Supplementary Note: Sequential Mutation of a Helical Minibinder against a TNase-like Domain

The target is a TNase-like domain-containing protein from Rickettsiales bacterium TMED131, and the sequence shown may be one domain of it. Structures and binding changes alike are what a computational model predicts; none has been observed in an experiment.

Target sequence: MSSCIYCCFTFHTYRRSIQNRTNEQPTPFVIPITQGKVIKVYDGDTITVQFKLPYKKSKLYKISVRLNGIDCPELKTKNAIEKECSQIAKQKVSDLLMGKTVHFKNVSMEKYGRLLADVYYNGKSVNQWLLDNHLAINYDGGTKQPPDNWMEFYNSVTFVEF

Starting binder sequence: GELTEEELEVPEIDEEEDGKILLRFHLAFLEAQEMYYEDFKKKLKKYKKKGDKEQVKTFKDDVKYAKKFIKDYRKIVKKVEKQLEKVRAKQ

Backbone model:
């Protein structure tokens, strides 16, 4: 039995003992990440930011952030039309956000250590901007329902700069 | 593990309160990954019973990656706990 188990058990037991809920999942505490500088754009709905924790000597951390409630065209697809649209979405997000500070709302933990968040730049929602420009569709984690043709969907509206 | 050696490094902590913040932060990540891991195992079992090959593959991958993140966060938590002990010993 590792010494780490004993230390973690003490903290976990205390936290769980004060959470008296009937569902199967404990409620996570509020995540203290409210903003970060964009250092990578993986695709239209996933970025990497750097940030510090709220104490004086925090090191500079990085974390992947998934844009909440949307799904962009897939970058790794065999569908050439979807791939073309995914490169457009990625480029538009990169042009807007690379090297910029963004703010987060409704932050939660996603799988694989990613954050799930509503992402804001200059007070405006990047999530909504992608939806309005047809570079993303609404997505709640269920079955994906992509457009039949991503480029026709994208071209069905006039692109509006952020 | 999915984290590099640099990403697993924790800073030296000068004050107990900073150590508590760092510990609470990493414990929250660990707890969240443990919750996802248990959910993925349930879903994997469910879809194996249904014979849904696509979902089985999806949740097999989810289980695999969740385990890797749990391993990494346990290492980080242990290192943070050592730093916190070190700070407390100086008081």
């Amino acid at each position: 039995m590792s010494s780490c188990i004993y230390c973690c058990f003490t903290f976990h037991t205390y936290r769980r003992s004060i959470q008296n809920r009937t569902n199967e999942q404990p409620t996570p505490f509020v995540i203290p990440i409210t903003q970060g500088k964009v250092i990578k754009v993986y695709d239209g709905d996933t970025i990497t930011v750097q940030f510090k924790l709220p104490y004086k000597k925090s090191k500079l951390y990085k974390i992947s952030v998934r844009l909440n409630g949307i799904d962009c065209p897939e970058l790794k697809t065999k569908n050439a039309i979807e791939k073309e649209c995914s490169q457009i979405a990625k480029q538009k997000v990169s042009d807007l956000l690379m090297g910029k500070t963004v703010h987060f709302k409704n932050v939660s933990m996603e799988k694989y250590g990613r954050l799930l968040a509503d992402v804001y730049y200059n007070g405006k929602s990047v999530n909504q901007w992608l939806l309005d420009n047809h570079l993303a569709i609404n997505y709640d984690g269920g079955t994906k329902q992509p457009p039949d043709n991503w480029m026709e969907f994208y071209n069905s509206v006039t692109f509006v700069e952020f | 593990g999915e984290l590099t050696e640099e990403e697993l490094e924790v800073p030296e902590i000068d004050e107990e309160e900073d150590g508590k913040i760092l510990l609470r932060f990493h414990l929250a990540f660990l707890e969240a990954q443990e919750m996802y891991y248990e959910d993925f195992k349930k879903k994997l079992k469910k879809y194996k019973k249904k014979g849904d090959k696509e979902q089985v593959k999806t949740f097999k991958d989810d289980v695999k990656y969740a385990k890797k993140f749990i391993k990494d966060y346990r290492k980080i938590v242990k290192k943070v706990e050592k730093q916190l002990e070190k700070v407390r010993a100086k008081q």

The target site combines three kinds of surface. Helical residues I5, Y6, F9, I18, R21 and T22 lie on one side, with loop residues F29, I31, P32 and I33 close by. A second patch holds L53, P54, Y55 and the lysines K57, K59 and K62. A third runs through M109, E110, K111, Y112 and G113. The binder is a 91-residue minibinder: its N-terminal loop runs along the lysines, its first helix crosses the greasy centre, and its second helix reaches Y112. Each mutant below is built on the running best and compared with it.

1. Mutant L23F/Y36E/F40Q changes three positions on the binder's first helix, and it ranks worse in the predictions. In the starting design, L23 touches target F11, Y36 lies against E110 and K111 while its side chain hydrogen-bonds to the backbone of M109, and F40 covers K111. With the three mutations the model finds no docked arrangement it trusts. A likely reason is the loss of two aromatic side chains beside K111, but the mutations come together and none can be blamed alone. The starting design remains the running best.

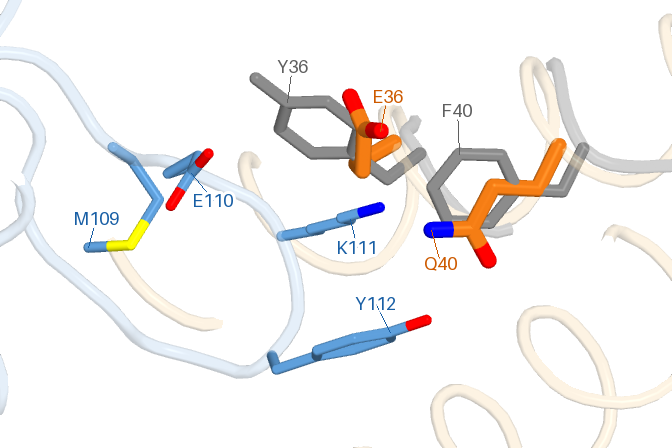
Close-up of Y36E and F40Q, laid onto the earlier design's pose, with the old side chains gray, the new ones orange and target residues M109, E110, K111 and Y112 blue. In every panel, a dashed line is a polar contact in that particular model; the text counts only contacts that most of the models share.

2. Mutant A66Y puts a large aromatic ring on the second helix in place of a methyl group. It is predicted to diminish binding. A66 only grazes target Y112, in a region that neighbouring Y65 and F69 already fill. With tyrosine there, the model loses confidence in the docked pose altogether. The probable problem is size: the bulkier side chain may not fit where alanine does. The running best is unchanged.

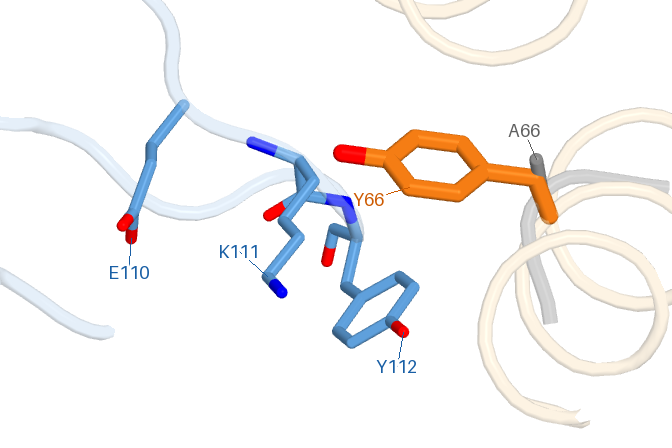
Close-up of A66Y, laid onto the earlier design's pose, with target residues E110, K111 and Y112 drawn.

3. Mutant E81I swaps a charged residue for a greasy one far along the second helix, and its predicted binding is about level with the running best. E81 has no steady partner on the target, whereas I81 rests against target I18, R21 and T22. The binder shifts, and other contacts appear: K20 with E24, L30 with Y14 and E31 with R15. In exchange, F29 leaves L115 and D62 gives up its salt bridge with K111. The gains and losses may roughly cancel. E81I is not carried forward.

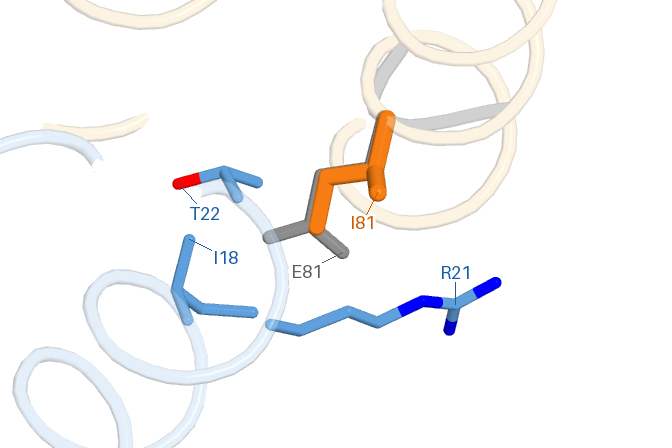
Close-up of E81I, with the old binder laid onto the new pose and target residues I18, R21 and T22 drawn.

4. Mutant A28T, a small enlargement in the middle of the first helix, ranks better and becomes the running best. A28 touches only target F29; T28 keeps that neighbour and adds M109. The pose shifts, costing the contact of binder F29 with L115 and the salt bridge between D62 and K111. The improvement comes despite those losses, perhaps because the extra methyl group gives more contact with the hydrophobic centre. A28T is carried forward.

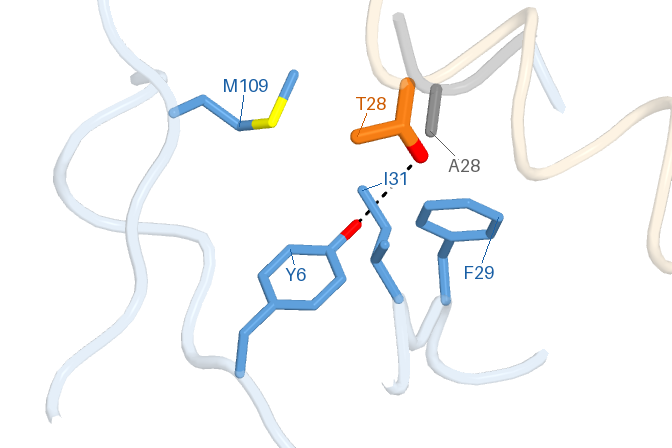
Close-up of A28T, with target residues Y6, F29, I31 and M109 drawn.

5. Mutant E2I alters the second residue of the binder's N-terminal loop, and the model predicts a gain. Neither E2 nor I2 has a steady contact with the target, and the only listed change elsewhere is that Q33 no longer rests against Y112. The contacts therefore do not explain the improvement. E2I joins A28T in the running best.

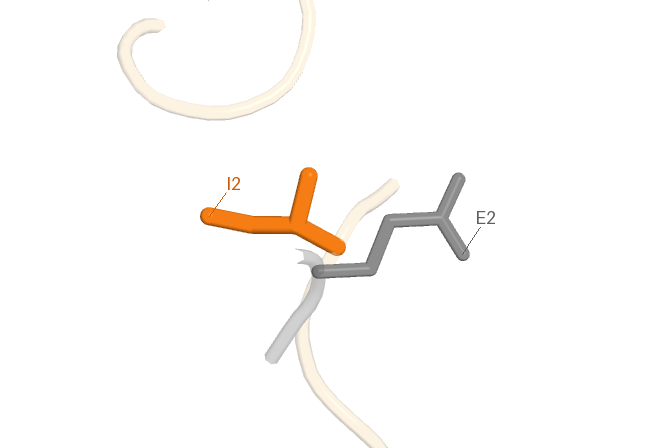
Close-up of E2I, with the old binder laid onto the new pose and no target residue close enough to be drawn.

6. Mutant D14E/I21R/F29L touches the loop and two positions of the first helix. Its predicted binding is worse. E14 keeps the salt bridge to target K57 but not the closer packing that D14 also has. I21 lies on P54 and Y55; R21 instead uses its side chain to hydrogen-bond to the backbone of P54. F29 covers I63, M109 and G113, while the smaller L29 reaches only M109. New contacts from P11 and L22 to Y55 do not make up the difference. Lost hydrophobic cover is a plausible cause, though the three effects cannot be separated. The running best keeps D14, I21 and F29.

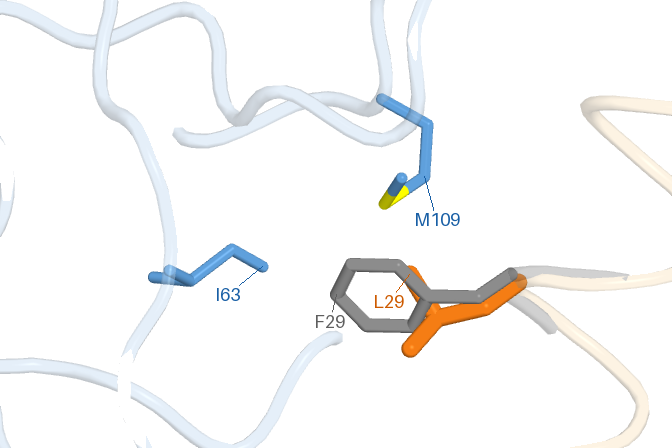
Close-up of F29L, with the old binder laid onto the new pose and target residues I63 and M109 drawn.

7. Mutant E6V removes a negative charge from the N-terminal loop, and a large predicted loss follows. E6 makes only light contact with target K59, while V6 finds a greasy neighbour in I63. The whole pose shifts. E15 forms a salt bridge with K56, the side chain of D18 hydrogen-bonds to the K56 backbone, and L22 meets Y55; but E9 loses its backbone hydrogen bond to K59, H26 leaves Y61 and D62 leaves Y112. Taking an acid away from a lysine-rich surface may be part of the cost. E6 stays.

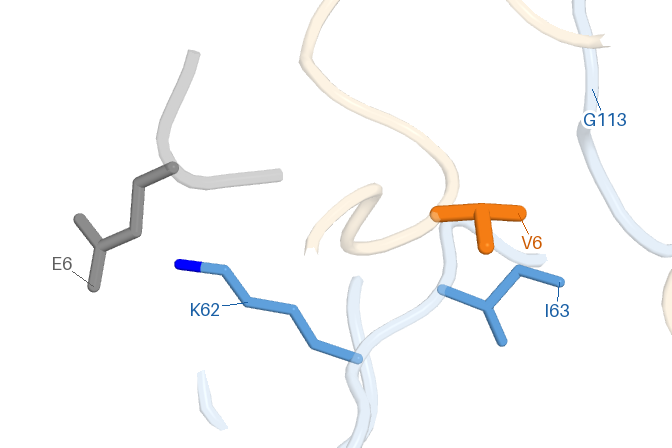
Close-up of E6V, with the old binder laid onto the new pose and target residues K62, I63 and G113 drawn.

8. Mutant F25I/T28Y/D62W changes two first-helix positions and one on the second helix. It ranks far worse by prediction. Before the change, F25 is surrounded by target I33, F51, L53 and Y61, T28 sits on M109, and D62 both hydrogen-bonds to and lies against Y112. Afterward no reliable pose is left. The set shrinks one buried side chain, enlarges another and deletes a charge near K111, so any of these could contribute and none is isolated. All three mutations are dropped.

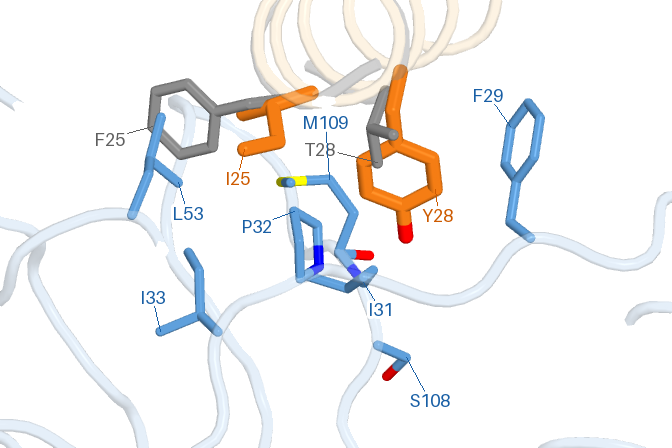
Close-up of T28Y and F25I, laid onto the earlier design's pose, with target residues F29, I31, P32, I33, L53, S108 and M109 drawn.

9. Mutant F69V trims an aromatic side chain on the second helix, and predicted binding falls sharply. F69 rests on target G113, whereas V69 has no steady contact with the target. The shorter side chain probably cannot cover the same surface. F69 is retained.

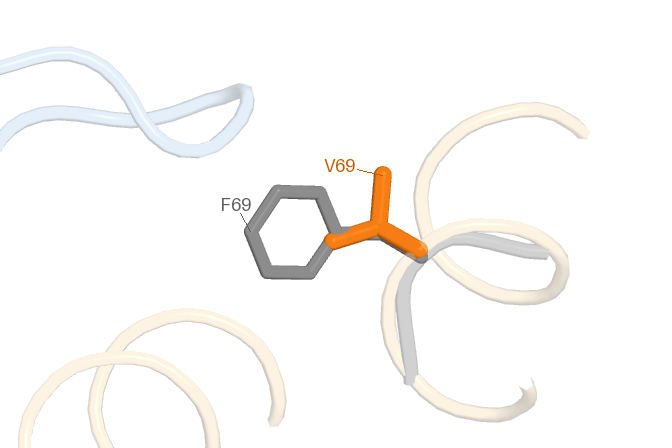
Close-up of F69V, with the old binder laid onto the new pose and no target residue close enough to be drawn.

10. Mutant I21A cuts a first-helix side chain back to a methyl group; the model predicts a large loss. I21 lies against target P54 and Y55, and once it is shortened the model cannot dock the binder with confidence. As the only mutation here, it suggests that the greasy bulk of I21 matters to this patch. I21 stays in the running best.

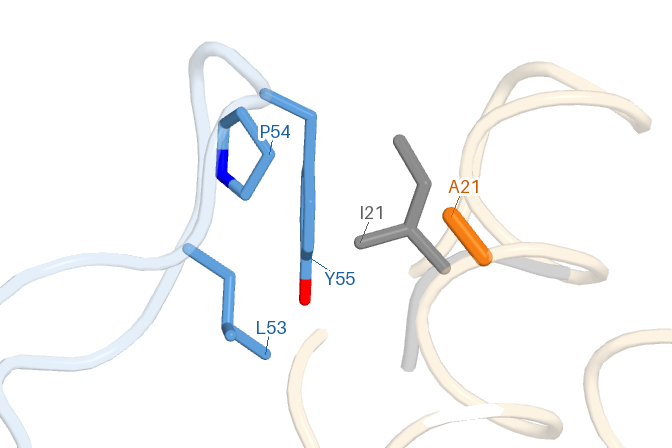
Close-up of I21A, laid onto the earlier design's pose, with target residues L53, P54 and Y55 drawn.

11. Mutant I21N/L22V/E31R makes one side chain polar, shortens the next and reverses a charge further along the first helix. It ranks far worse in the predictions, with no trustworthy pose. I21 had covered P54 and Y55, L22 had brushed L53, Y55 and Y61, and E31 had no steady partner. Polar N21 is poorly suited to a greasy patch, which may account for some of the loss, but the other two mutations cannot be cleared. The running best does not change.

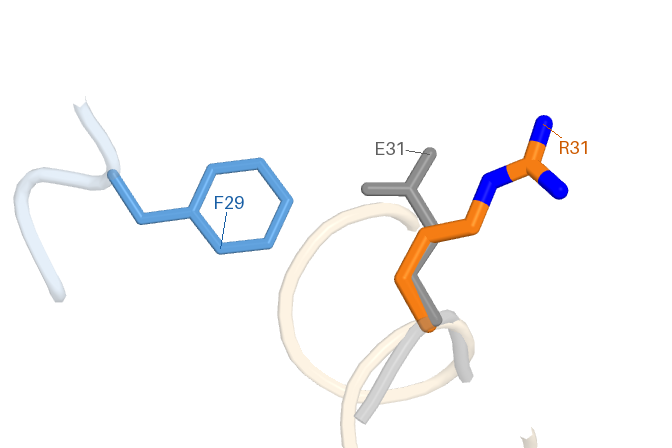
Close-up of E31R, laid onto the earlier design's pose, with target residue F29 drawn.

12. Mutant F69M replaces the phenylalanine with a long, flexible, non-aromatic side chain and is predicted to weaken binding. M69, like V69, has no steady target contact. The pose moves: T28 gains P32 and D62 gains a salt bridge with K111, while E9 loses its backbone hydrogen bond to K59, H26 leaves Y61 and F29 leaves G113. Since methionine is not much smaller than phenylalanine, the aromatic ring itself may matter here. F69 remains.

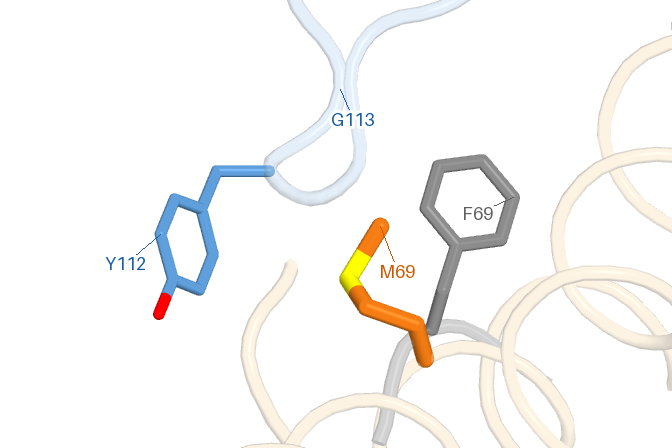
Close-up of F69M, with target residues Y112 and G113 drawn.

13. Mutant D18N removes a negative charge near the start of the first helix while hardly changing the side chain's size. Predicted binding is far worse. D18 lies against target Y55, and with N18 the model no longer commits to a pose. Charge is the main difference, and lysines K56 and K57 sit next to Y55 in the sequence, so a lost electrostatic attraction is a reasonable guess. D18 is kept.

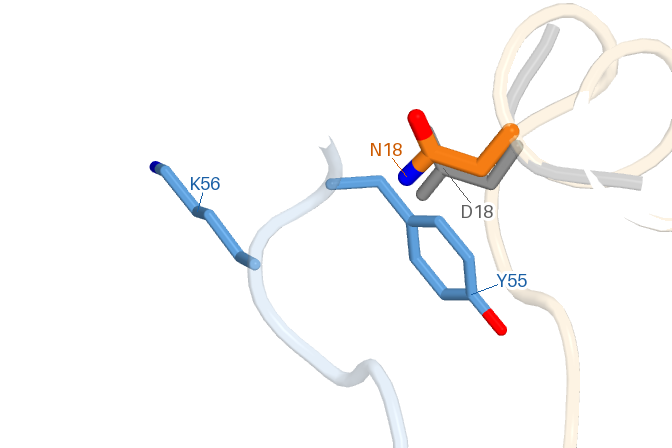
Close-up of D18N, laid onto the earlier design's pose, with target residues Y55 and K56 drawn.

14. Mutant L22I exchanges one greasy side chain for another of equal size, and it ranks better. L22 merely brushes target L53, Y55 and Y61; I22 settles firmly on Y55. Elsewhere M35 gains F9 and Y36 gains Y6, while D14 loses its packing against K57. The branched shape of isoleucine may suit Y55 better. L22I is carried forward with A28T and E2I.

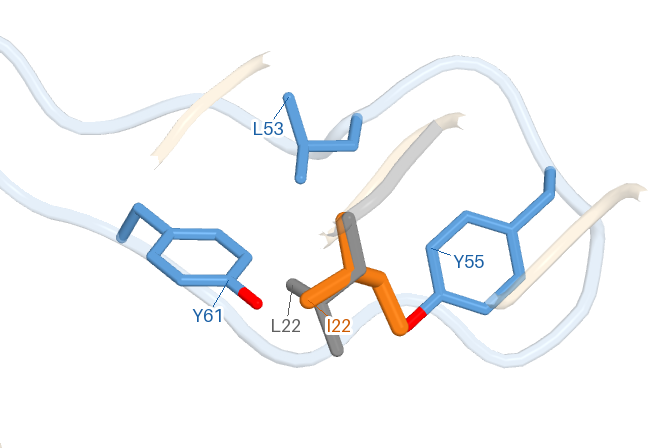
Close-up of L22I, with the old binder laid onto the new pose and target residues L53, Y55 and Y61 drawn.

15. Mutant E9K/I21V/D62E reverses a loop charge, trims a greasy side chain and lengthens an acid, and the prediction is a large loss. E9 had given a backbone hydrogen bond to K59, I21 had covered L53, P54 and Y55, and D62 had engaged Y112. No dependable pose survives. Placing a lysine near target K59 invites like-charge repulsion, but the mutations were not tested separately. None is kept.

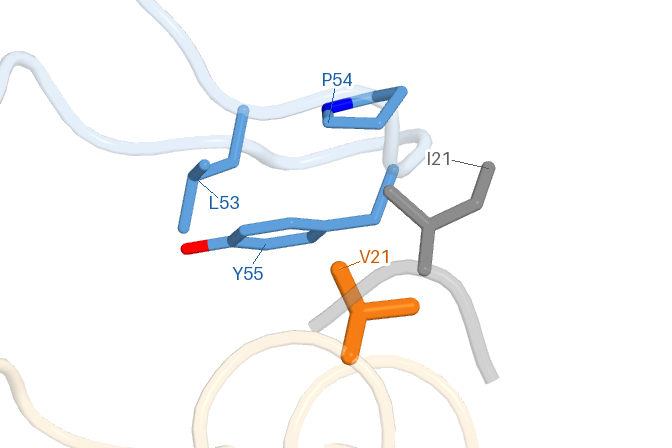
Close-up of I21V, with target residues L53, P54 and Y55 drawn.

16. Mutant E12P/T28G/A32I changes one loop residue and two first-helix positions, and a predicted gain makes it the running best. P12, like E12, has no steady target contact. G28 keeps only slight contact with target I18 and F29, where T28 had met F29 and M109. I32, however, reaches Y6 and F29 as well as the M109 that A32 already touched. Binder F25 gains P32, and binder F29 gains target F29 and I31 but leaves G113; Q33 loses its hydrogen bonds to the backbone of E110 and Y112. The larger greasy side chain at 32 may help, yet the three mutations share the credit. All are carried forward.

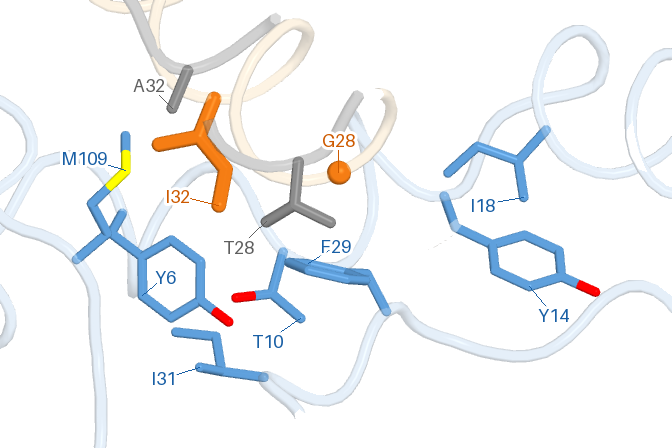
Close-up of A32I and T28G, with target residues Y6, T10, Y14, I18, F29, I31 and M109 drawn.

17. Mutant D18Q/L27N/F29I removes a charge, makes a greasy position polar and replaces an aromatic ring, all on the first helix. It is predicted to diminish binding greatly. D18 had met Y55, L27 had covered I18 and R21, and F29 had touched target F29, I31, I63 and M109. The model now offers no pose with confidence. Less hydrophobic cover at the centre is a likely contributor, but the mutations are not separated. The running best stands.

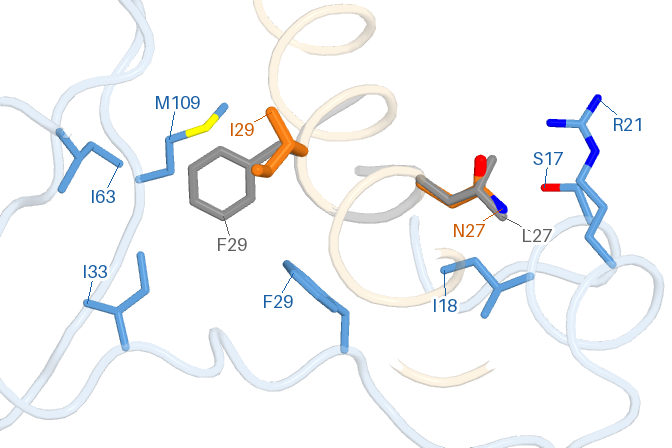
Close-up of F29I and L27N, laid onto the earlier design's pose, with target residues S17, I18, R21, F29, I33, I63 and M109 drawn.

The overall best is therefore the mutant reached with E12P/T28G/A32I. Relative to the starting design it carries E2I/E12P/L22I/A28G/A32I, and it is predicted to bind far better, with a confidently modelled interface.

Final binder sequence: GILTEEELEVPPIDEEEDGKIILRFHLGFLEIQEMYYEDFKKKLKKYKKKGDKEQVKTFKDDVKYAKKFIKDYRKIVKKVEKQLEKVRAKQ

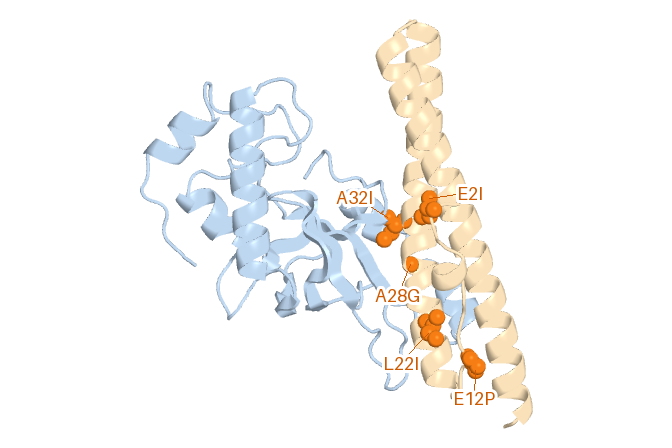
The whole final complex, with the target in pale blue, the binder in pale orange and the side chains that differ from the start as orange spheres.

The predictions favor a binder whose first helix presents a continuous greasy face. I21 should stay a full-sized hydrophobic residue over L53, P54 and Y55: alanine alone is costly, and every mutant with arginine, asparagine or valine there also ranks worse, though in company. Isoleucine at 22 is favored over leucine. F25 and F29 fill the centre around I33, F51, I63 and M109, and their smaller replacements appear only in losing combinations. Position 28 seems to want a small side chain: threonine beats alanine, and glycine is tolerated in a winning set. Isoleucine at 32 looks useful, but was never tested alone.

Near the target's lysines, the predictions favor acids. E6 and D18 each matter when changed singly, and D14 forms a salt bridge with K57. In the final model D62 pairs with K111 and also touches Y112; its replacements fail only in groups, so its own weight is uncertain. Around K111 and Y112, aromatic residues Y36, F40 and Y65 supply cover, with Y36 and F40 tested only together and Y65 never changed. F69 is better supported, since both valine and methionine rank worse there.

What to avoid, by these predictions, is extra bulk at A66, polar or shortened side chains at I21, and loss of negative charge at E6 or D18. The gain from E2I has no visible contact behind it, a reminder that the interface alone does not account for every predicted change.